Q: The target is a PaaI family thioesterase from Chloroflexota.

Target sequence: MIRQFLPLSPYVTYLGIQLTTMERDLATLTLPFREPMVTIGTVVHGGAIASLIDTAAMVAAWSGAEQQAKLRGSTVGLTVSYLAPAQQEDIIATARVLRRGRSLVYLDVEVSGASGNPVARGLVTYKLG

Starting nanobody sequence: QLQLQESGPGLVKPSETLSLTCTVSGGSSRVSRYAWGWIRQPPGKGLEWIGHILGGMFTNYNPSLENRVTISVDTSKNQFSLKLSSVTAADTAVYYCAREIVRLGGPGPGLIEYRGQGTLVTVSS

Predicted structure:
């Protein structure tokens, strides 16, 4: 009878982020392009990219969570390297768990454009528990 | 090719539990990996999303049905299932299982990527 929920915020809902896959220690998410997501012209805002990285890391971190009534989580570290612009295109994040400690989960997130072109790379530390 | 096949009784009595299973085969798709959902179409009406399970772990249900719905997976058989309790005639519909691309935090399914052929379930005495 106990259901476990992903801790989703109104901000994630507002962004329209889509989940393609979620399995143990891996998640793939897409941020569909929308006009409010740009910085200048058609270039996707770095903040939108960081938001996708943060969300993908959370999903991957929770993919290994034990079902508990009071389990909580939050991002405690986020580093983004912006490798190339994404212009007027959907971007795809692939988050992989690098290590699960007692309460800290370390994740690597790759962001690519629709054709697989690299856009950004994130290293995330997520506190789970 | 990914194939989704619904199975279960076609006739269910009022107040009982409707139970359906979706067998996932082909395409190397695992019920523990994607988002897997159930939708239904009552006679003469549009499609209604019932709910889905993400990564074999996290469930989201249509708020109008959530008190009566359970979706679960069987990883050993690569199947996922629907149980809908306390059925009435209003639950008569064609039921489809599906693989979804899910909009996080949104109600209902995002995109139905693949869908089974559907199975009619009639609730009747």
């Amino acid at each position: 009878m106990i259901r476990q929920f992903l801790p989703l915020s109104p901000y994630v809902t507002y962004l329209g982020i889509q989940l393609t896959t979620m399995e143990r220690d891996l998640a793939t998410l897409t941020l569909p392009f929308r006009e409010p997501m740009v910085t200048i012209g058609t270039v996707v805002h770095g903040g939108a990219i960081a938001s996708l990285i943060d969300t993908a890391a959370m999903v991957a971190a929770w993919s290994g969570a034990e079902q508990q009534a009071k389990l909580r989580g939050s991002t405690v570290g986020l580093t983004v390297s912006y490798l190339a612009p994404a212009q007027q295109e959907d971007i795809i994040a692939t988050a992989r768990v690098l290590r699960r400690g007692r309460s800290l989960v370390y994740l690597d997130v790759e962001v690519s454009g629709a054709s697989g072109n690299p856009v950004a790379r994130g290293l995330v530390t997520y506190k789970l528990g | 090719q990914l194939q989704l096949q619904e199975s279960g009784p076609g006739l269910v009595k009022p107040s009982e539990t409707l139970s359906l299973t979706c067998t996932v085969s082909g395409g190397s798709s695992r019920v523990s990996r994607y988002a897997w959902g159930w939708i239904r179409q009552p006679p003469g009406k549009g499609l209604e999303w019932i709910g889905h399970i993400l990564g074999g772990m996290f469930t989201n249900y249509n708020p109008s049905l959530e008190n009566r719905v359970t979706i679960s997976v069987d990883t050993s058989k690569n199947q996922f299932s629907l149980k809908l309790s306390s059925v009435t005639a209003a639950d008569t519909a064609v039921y489809y299982c599906a693989r979804e691309i899910v909009r996080l935090g949104g109600p209902g399914p995002g995109l139905i990527e693949y869908r089974g052929q559907g199975t009619l379930v009639t609730v009747s005495s």

A: Every structure and every effect on binding here is a computational prediction, not a measurement.

Q: Numbering each chain sequentially, how does the nanobody fare with Tyr34Asp + Tyr61Arg, in CDR1 and CDR2?

A: It ranks far lower, so the starting design remains the reference. Tyr34 rests against target Thr21 and Tyr61 against target Arg3, but the candidate has no reliable placement. Losing both rings may hurt, as may putting a positive charge beside Arg3.

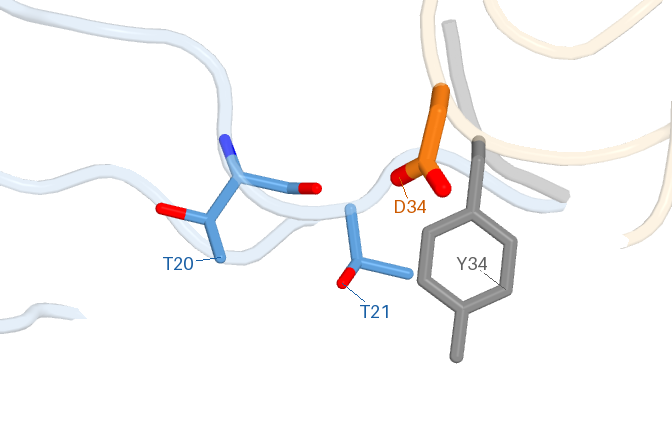
Tyr34Asp near target Thr20 and Thr21, with the old side chain gray, the new one orange and target residues blue. Throughout, dashed lines are the polar contacts of just the one model drawn; only those that persist from model to model count as bonds in the text.

Q: What about Phe58Leu + Tyr61Gln, both in CDR2?

A: This comes out far behind, with an uncertain binding position. Phe58 nestles among target Gln4, Phe5, Leu6, Met22 and Trp62. Leucine may underfill that largely hydrophobic patch, though the ring against target Arg3 disappears too.

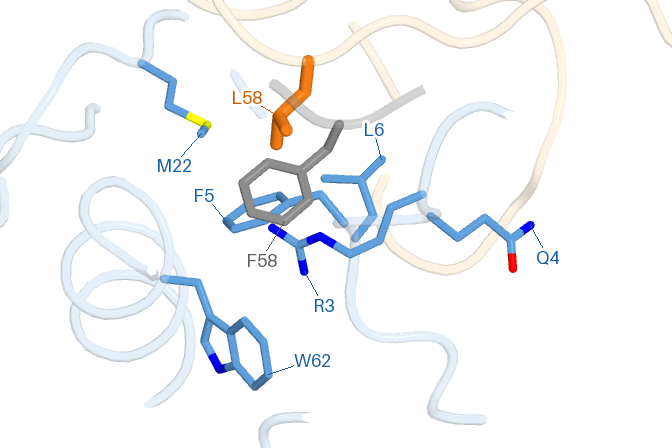
Phe58Leu with target Phe5, Leu6, Met22 and Trp62.

Q: And Ser32Thr + Arg33Ala in CDR1?

A: It ranks higher and becomes the reference. Thr32, like serine, only grazes target Met22 and Glu23. Ala33 still meets Glu23 but gives up arginine's salt bridge there and its contact with target Thr21. Binder Arg30 now pairs with Glu23, and Tyr34 gains a backbone hydrogen bond to Met22, suggesting that the loop settles more favorably.

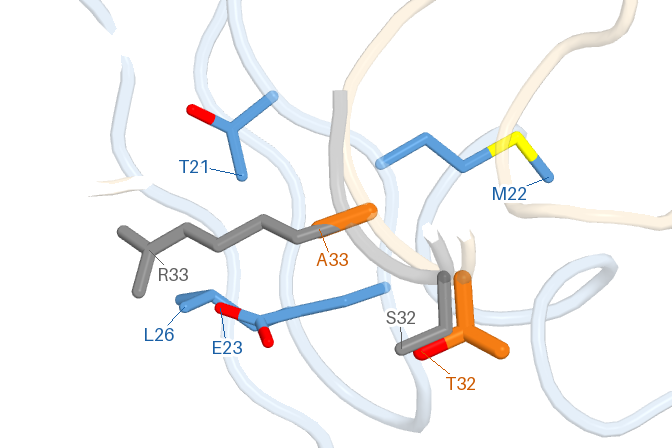
Ser32Thr + Arg33Ala beside target Thr21, Met22 and Glu23.

Q: What does Thr32Lys + Ala33Arg do at those positions?

A: It ranks much worse. Lys32 stays peripheral, while Arg33 recovers its contacts with target Thr21 and Glu23 and takes over Tyr34's backbone bond to target Met22. The contacts don't explain the drop, although crowding positive charges near binder Arg30 might contribute.

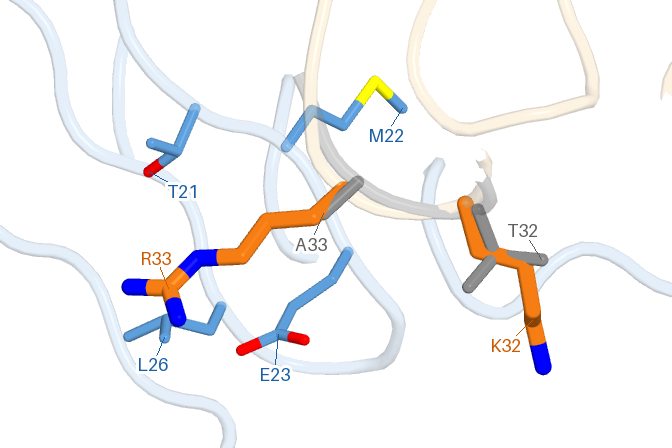
Thr32Lys + Ala33Arg beside target Thr21, Met22 and Glu23.

Q: How about Asn60Glu + Ile101Leu, in CDR2 and CDR3?

A: The candidate falls far behind and cannot be placed with confidence. In the reference, Asn60 skims target Arg3 and Ile101 leans on target Gln18. An acid near Arg3 looks attractive, but its length or leucine's different branching may fit poorly.

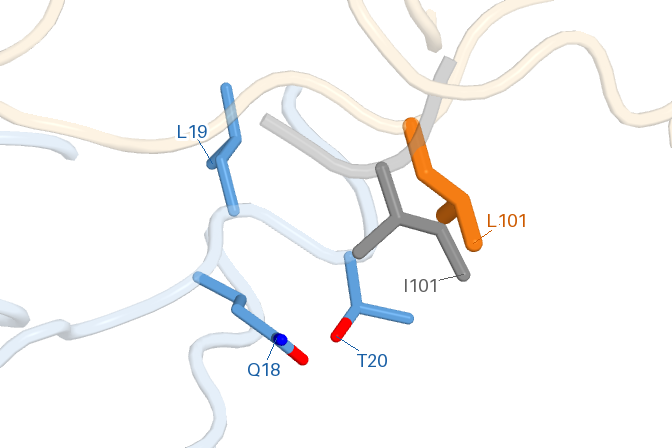
Ile101Leu with target Gln18, Leu19 and Thr20.

Q: What happens with Leu54Lys + Leu104Val, also in CDR2 and CDR3?

A: It ranks far lower, without a dependable pose. Leu54 lightly touches target Leu6 and Met22, an unpromising setting for a charge. Leu104 sits against target Leu8, Val12 and Leu19 and bonds backbone to backbone with Ile17. The shorter valine may not reach that hydrophobic surface.

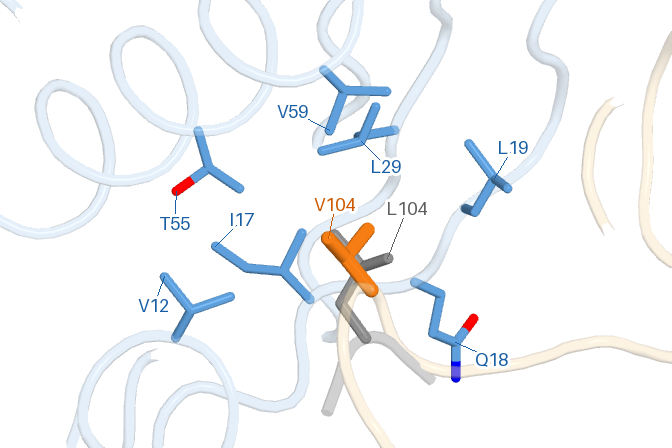
Leu104Val among target Val12, Ile17, Leu19 and Leu29.

Q: And Arg30Asn + Tyr34Ile in CDR1?

A: That comes out far behind, its placement unresolved. Neutral asparagine cannot keep Arg30's salt bridge to target Glu23. Tyr34 bonds to target Met22 through its backbone, which the branched isoleucine could shift. Either loss might matter.

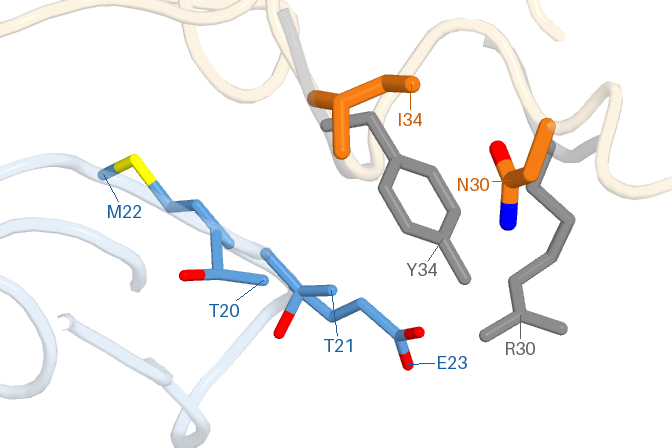
Arg30Asn + Tyr34Ile along target Thr20 through Glu23.

Q: Where does Asn60Asp + Ile101Thr land?

A: Far lower than the reference, with no trustworthy pose. Asn60's faint contact with target Arg3 again involves a swap to an acid, while threonine offers target Gln18 less nonpolar surface than Ile101. Because the same positions change together again, their effects remain inseparable.

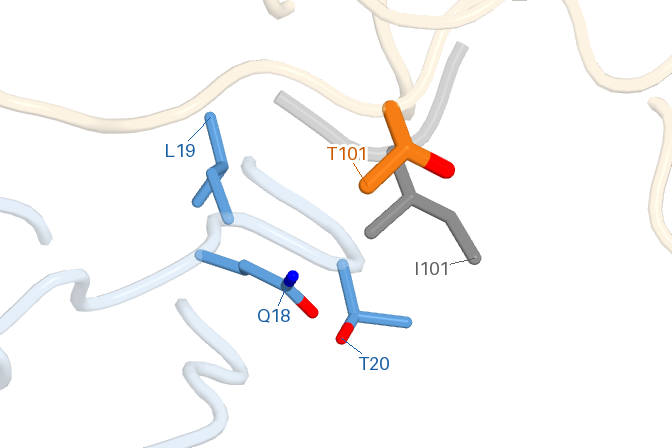
Ile101Thr with target Gln18, Leu19 and Thr20.

Q: What of Ile101Arg + Arg103Asn in CDR3?

A: It ranks much worse. Arg101 retains the contact with target Gln18, and Asn103 sits against target Gly16, which Arg103 only brushes. Binder Leu104 trades target Val12 for Leu29, Gly105 gains a hydrogen bond to target Thr13, and Met57 meets target Ser63. These contacts offer no clear reason for the fall.

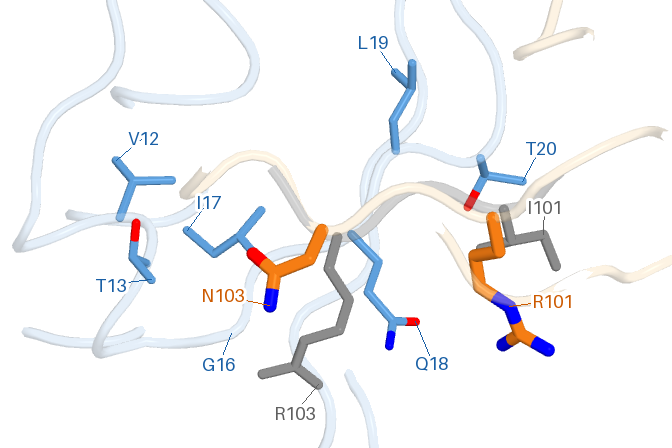
Ile101Arg + Arg103Asn near target Thr13, Gly16 and Gln18.

Q: How does Met57Tyr + Gly105Lys, in CDR2 and CDR3, compare?

A: It comes out far behind in the prediction, and its pose is uncertain. Met57 lies loosely near target Trp62, Ser63 and Ala65, and Gly105 near target Leu8 and Thr13. A rigid ring may fit badly at the former site, or CDR3 may need glycine's flexibility.

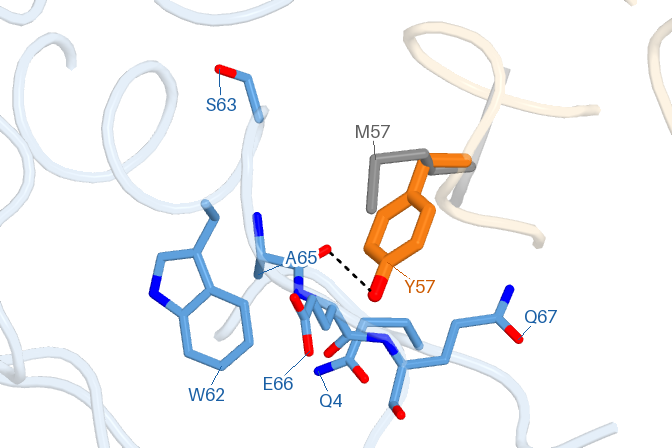
Met57Tyr near target Trp62, Ser63, Ala65 and Gln67.

Q: And Leu54Tyr + Met57Arg in CDR2?

A: This ranks better and is carried forward as the reference. Both old side chains make only glancing contact. Tyr54 now lies against target Leu6, Leu19 and Met22, while Arg57 hydrogen-bonds to the backbone of target Trp62 and Ala65 and touches Gln67. Fuller hydrophobic packing, the polar bonds or both could be responsible. Meanwhile, the backbone bond to Met22 passes from binder Tyr34 to Ala33, and Leu104 exchanges target Val12 for Leu29.

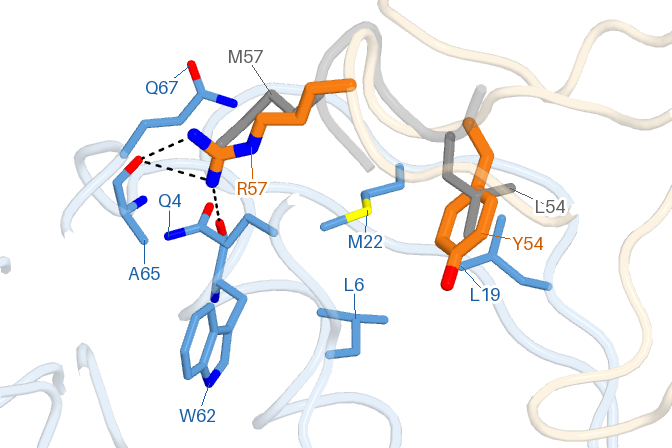
Leu54Tyr + Met57Arg with target Leu6, Leu19, Met22, Trp62 and Ala65.

Q: What about Arg30Lys + Gly108Ser, in CDR1 and CDR3?

A: It comes out ahead, giving a new reference. Lys30 preserves the salt bridge to target Glu23, and neither residue at 108 holds a steady target contact. Binder Leu104 returns from target Leu29 to Val12. Such small shifts don't clearly explain the gain, though serine might alter the loop's preferred shape.

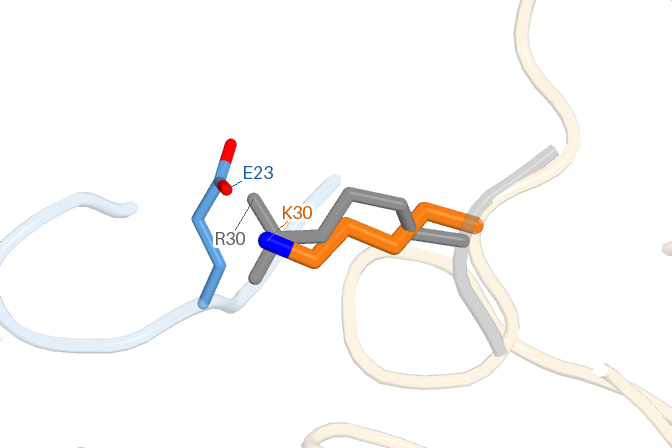
Arg30Lys beside target Glu23.

Q: How does Gly55Val + Leu111Tyr, in CDR2 and CDR3, fare?

A: It ranks far lower and finds no convincing placement. Gly55 just brushes target Met22, as Leu111 does target Gln18. Both mutations add bulk, which may crowd the interface or distort the loops.

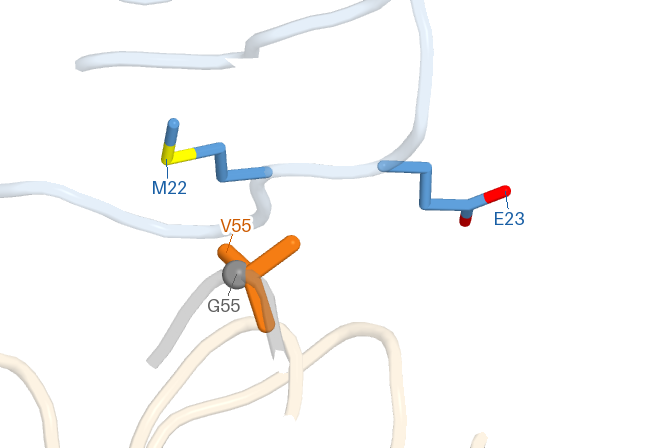
Gly55Val near target Met22 and Glu23.

Q: And Phe58Gln + Ile101His, in the same loops?

A: The prediction puts it far behind, with the pose in doubt. Glutamine removes the ring lying against target Phe5, Leu6, Met22 and Trp62, and histidine replaces the aliphatic contact with target Gln18. Lost nonpolar packing is a plausible cause.

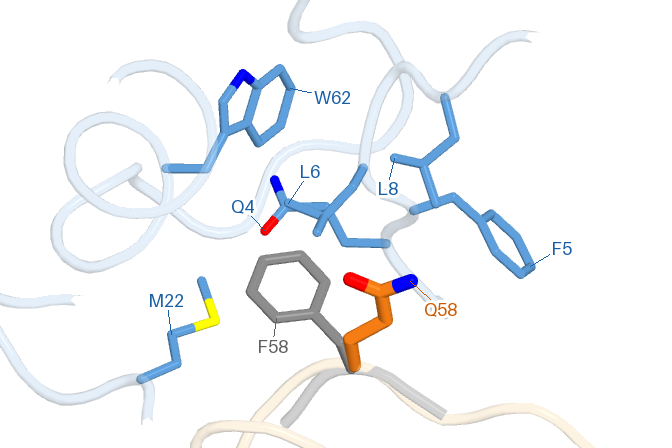
Phe58Gln laid onto the earlier design's pose, with target Phe5, Leu6, Met22 and Trp62.

Q: What does Gly55Met + Arg103Tyr give?

A: It ranks much worse, and its contacts cannot be read reliably. Gly55 scarcely meets target Met22, and Arg103 scarcely meets target Ile17. As with valine, a side chain at 55 may disturb CDR2, but the partner mutation could also be responsible.

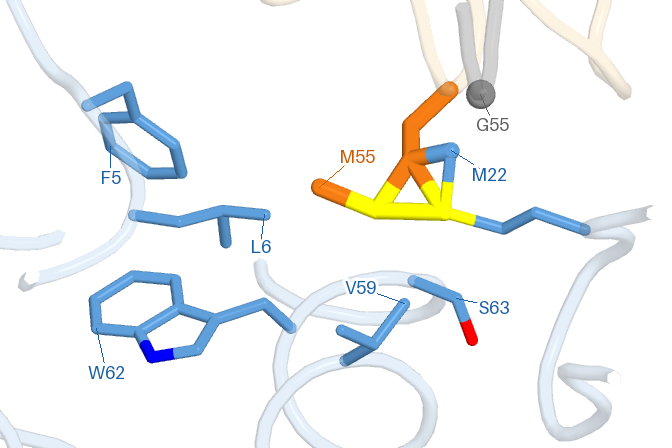
Gly55Met near target Phe5, Leu6, Met22 and Trp62.

Q: Which design ranks highest overall?

A: The one carrying Arg30Lys + Ser32Thr + Arg33Ala + Leu54Tyr + Met57Arg + Gly108Ser. It ranks far higher than the start, and its interface is predicted with confidence.

Its sequence: QLQLQESGPGLVKPSETLSLTCTVSGGSSKVTAYAWGWIRQPPGKGLEWIGHIYGGRFTNYNPSLENRVTISVDTSKNQFSLKLSSVTAADTAVYYCAREIVRLGGPSPGLIEYRGQGTLVTVSS

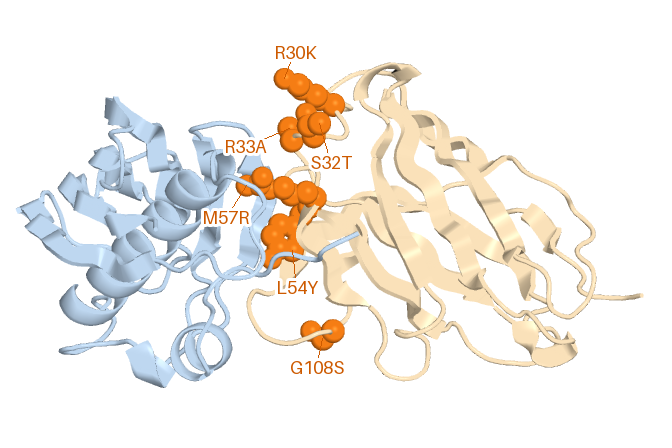
The whole final complex, with the target pale blue, the binder pale orange and side chains differing from the start as orange spheres.

Q: What does this target want from a binder?

A: The predictions favor a hydrophobic center: aromatic Phe58 against target Phe5, Leu6, Met22 and Trp62, Tyr54 against target Leu6, Leu19 and Met22, and aliphatic Leu104 against target Leu8, Val12 and Leu19. Around it, binder Tyr34, Tyr61 and Ile101 cover target Thr21, Arg3 and Gln18, respectively. The backbones of binder Ala33, Val102 and Leu104 pair with those of target Met22, Leu19 and Ile17, so loop shape probably matters too.

At the rim, they favor a positive residue at binder position 30 for target Glu23, a small one at 33, and arginine at 57 to reach the backbone of target Trp62 and Ala65. Target Arg3 takes hydrogen bonds from binder Thr59 and a salt bridge from framework Glu66.

They disfavor candidates that strip the rings from binder positions 34, 58 or 61, replace Ile101, shorten Leu104, charge position 54, enlarge Gly55 or Gly105, or put positive charges at both 32 and 33. Every candidate carries a pair of mutations, so each single-position preference remains an inference.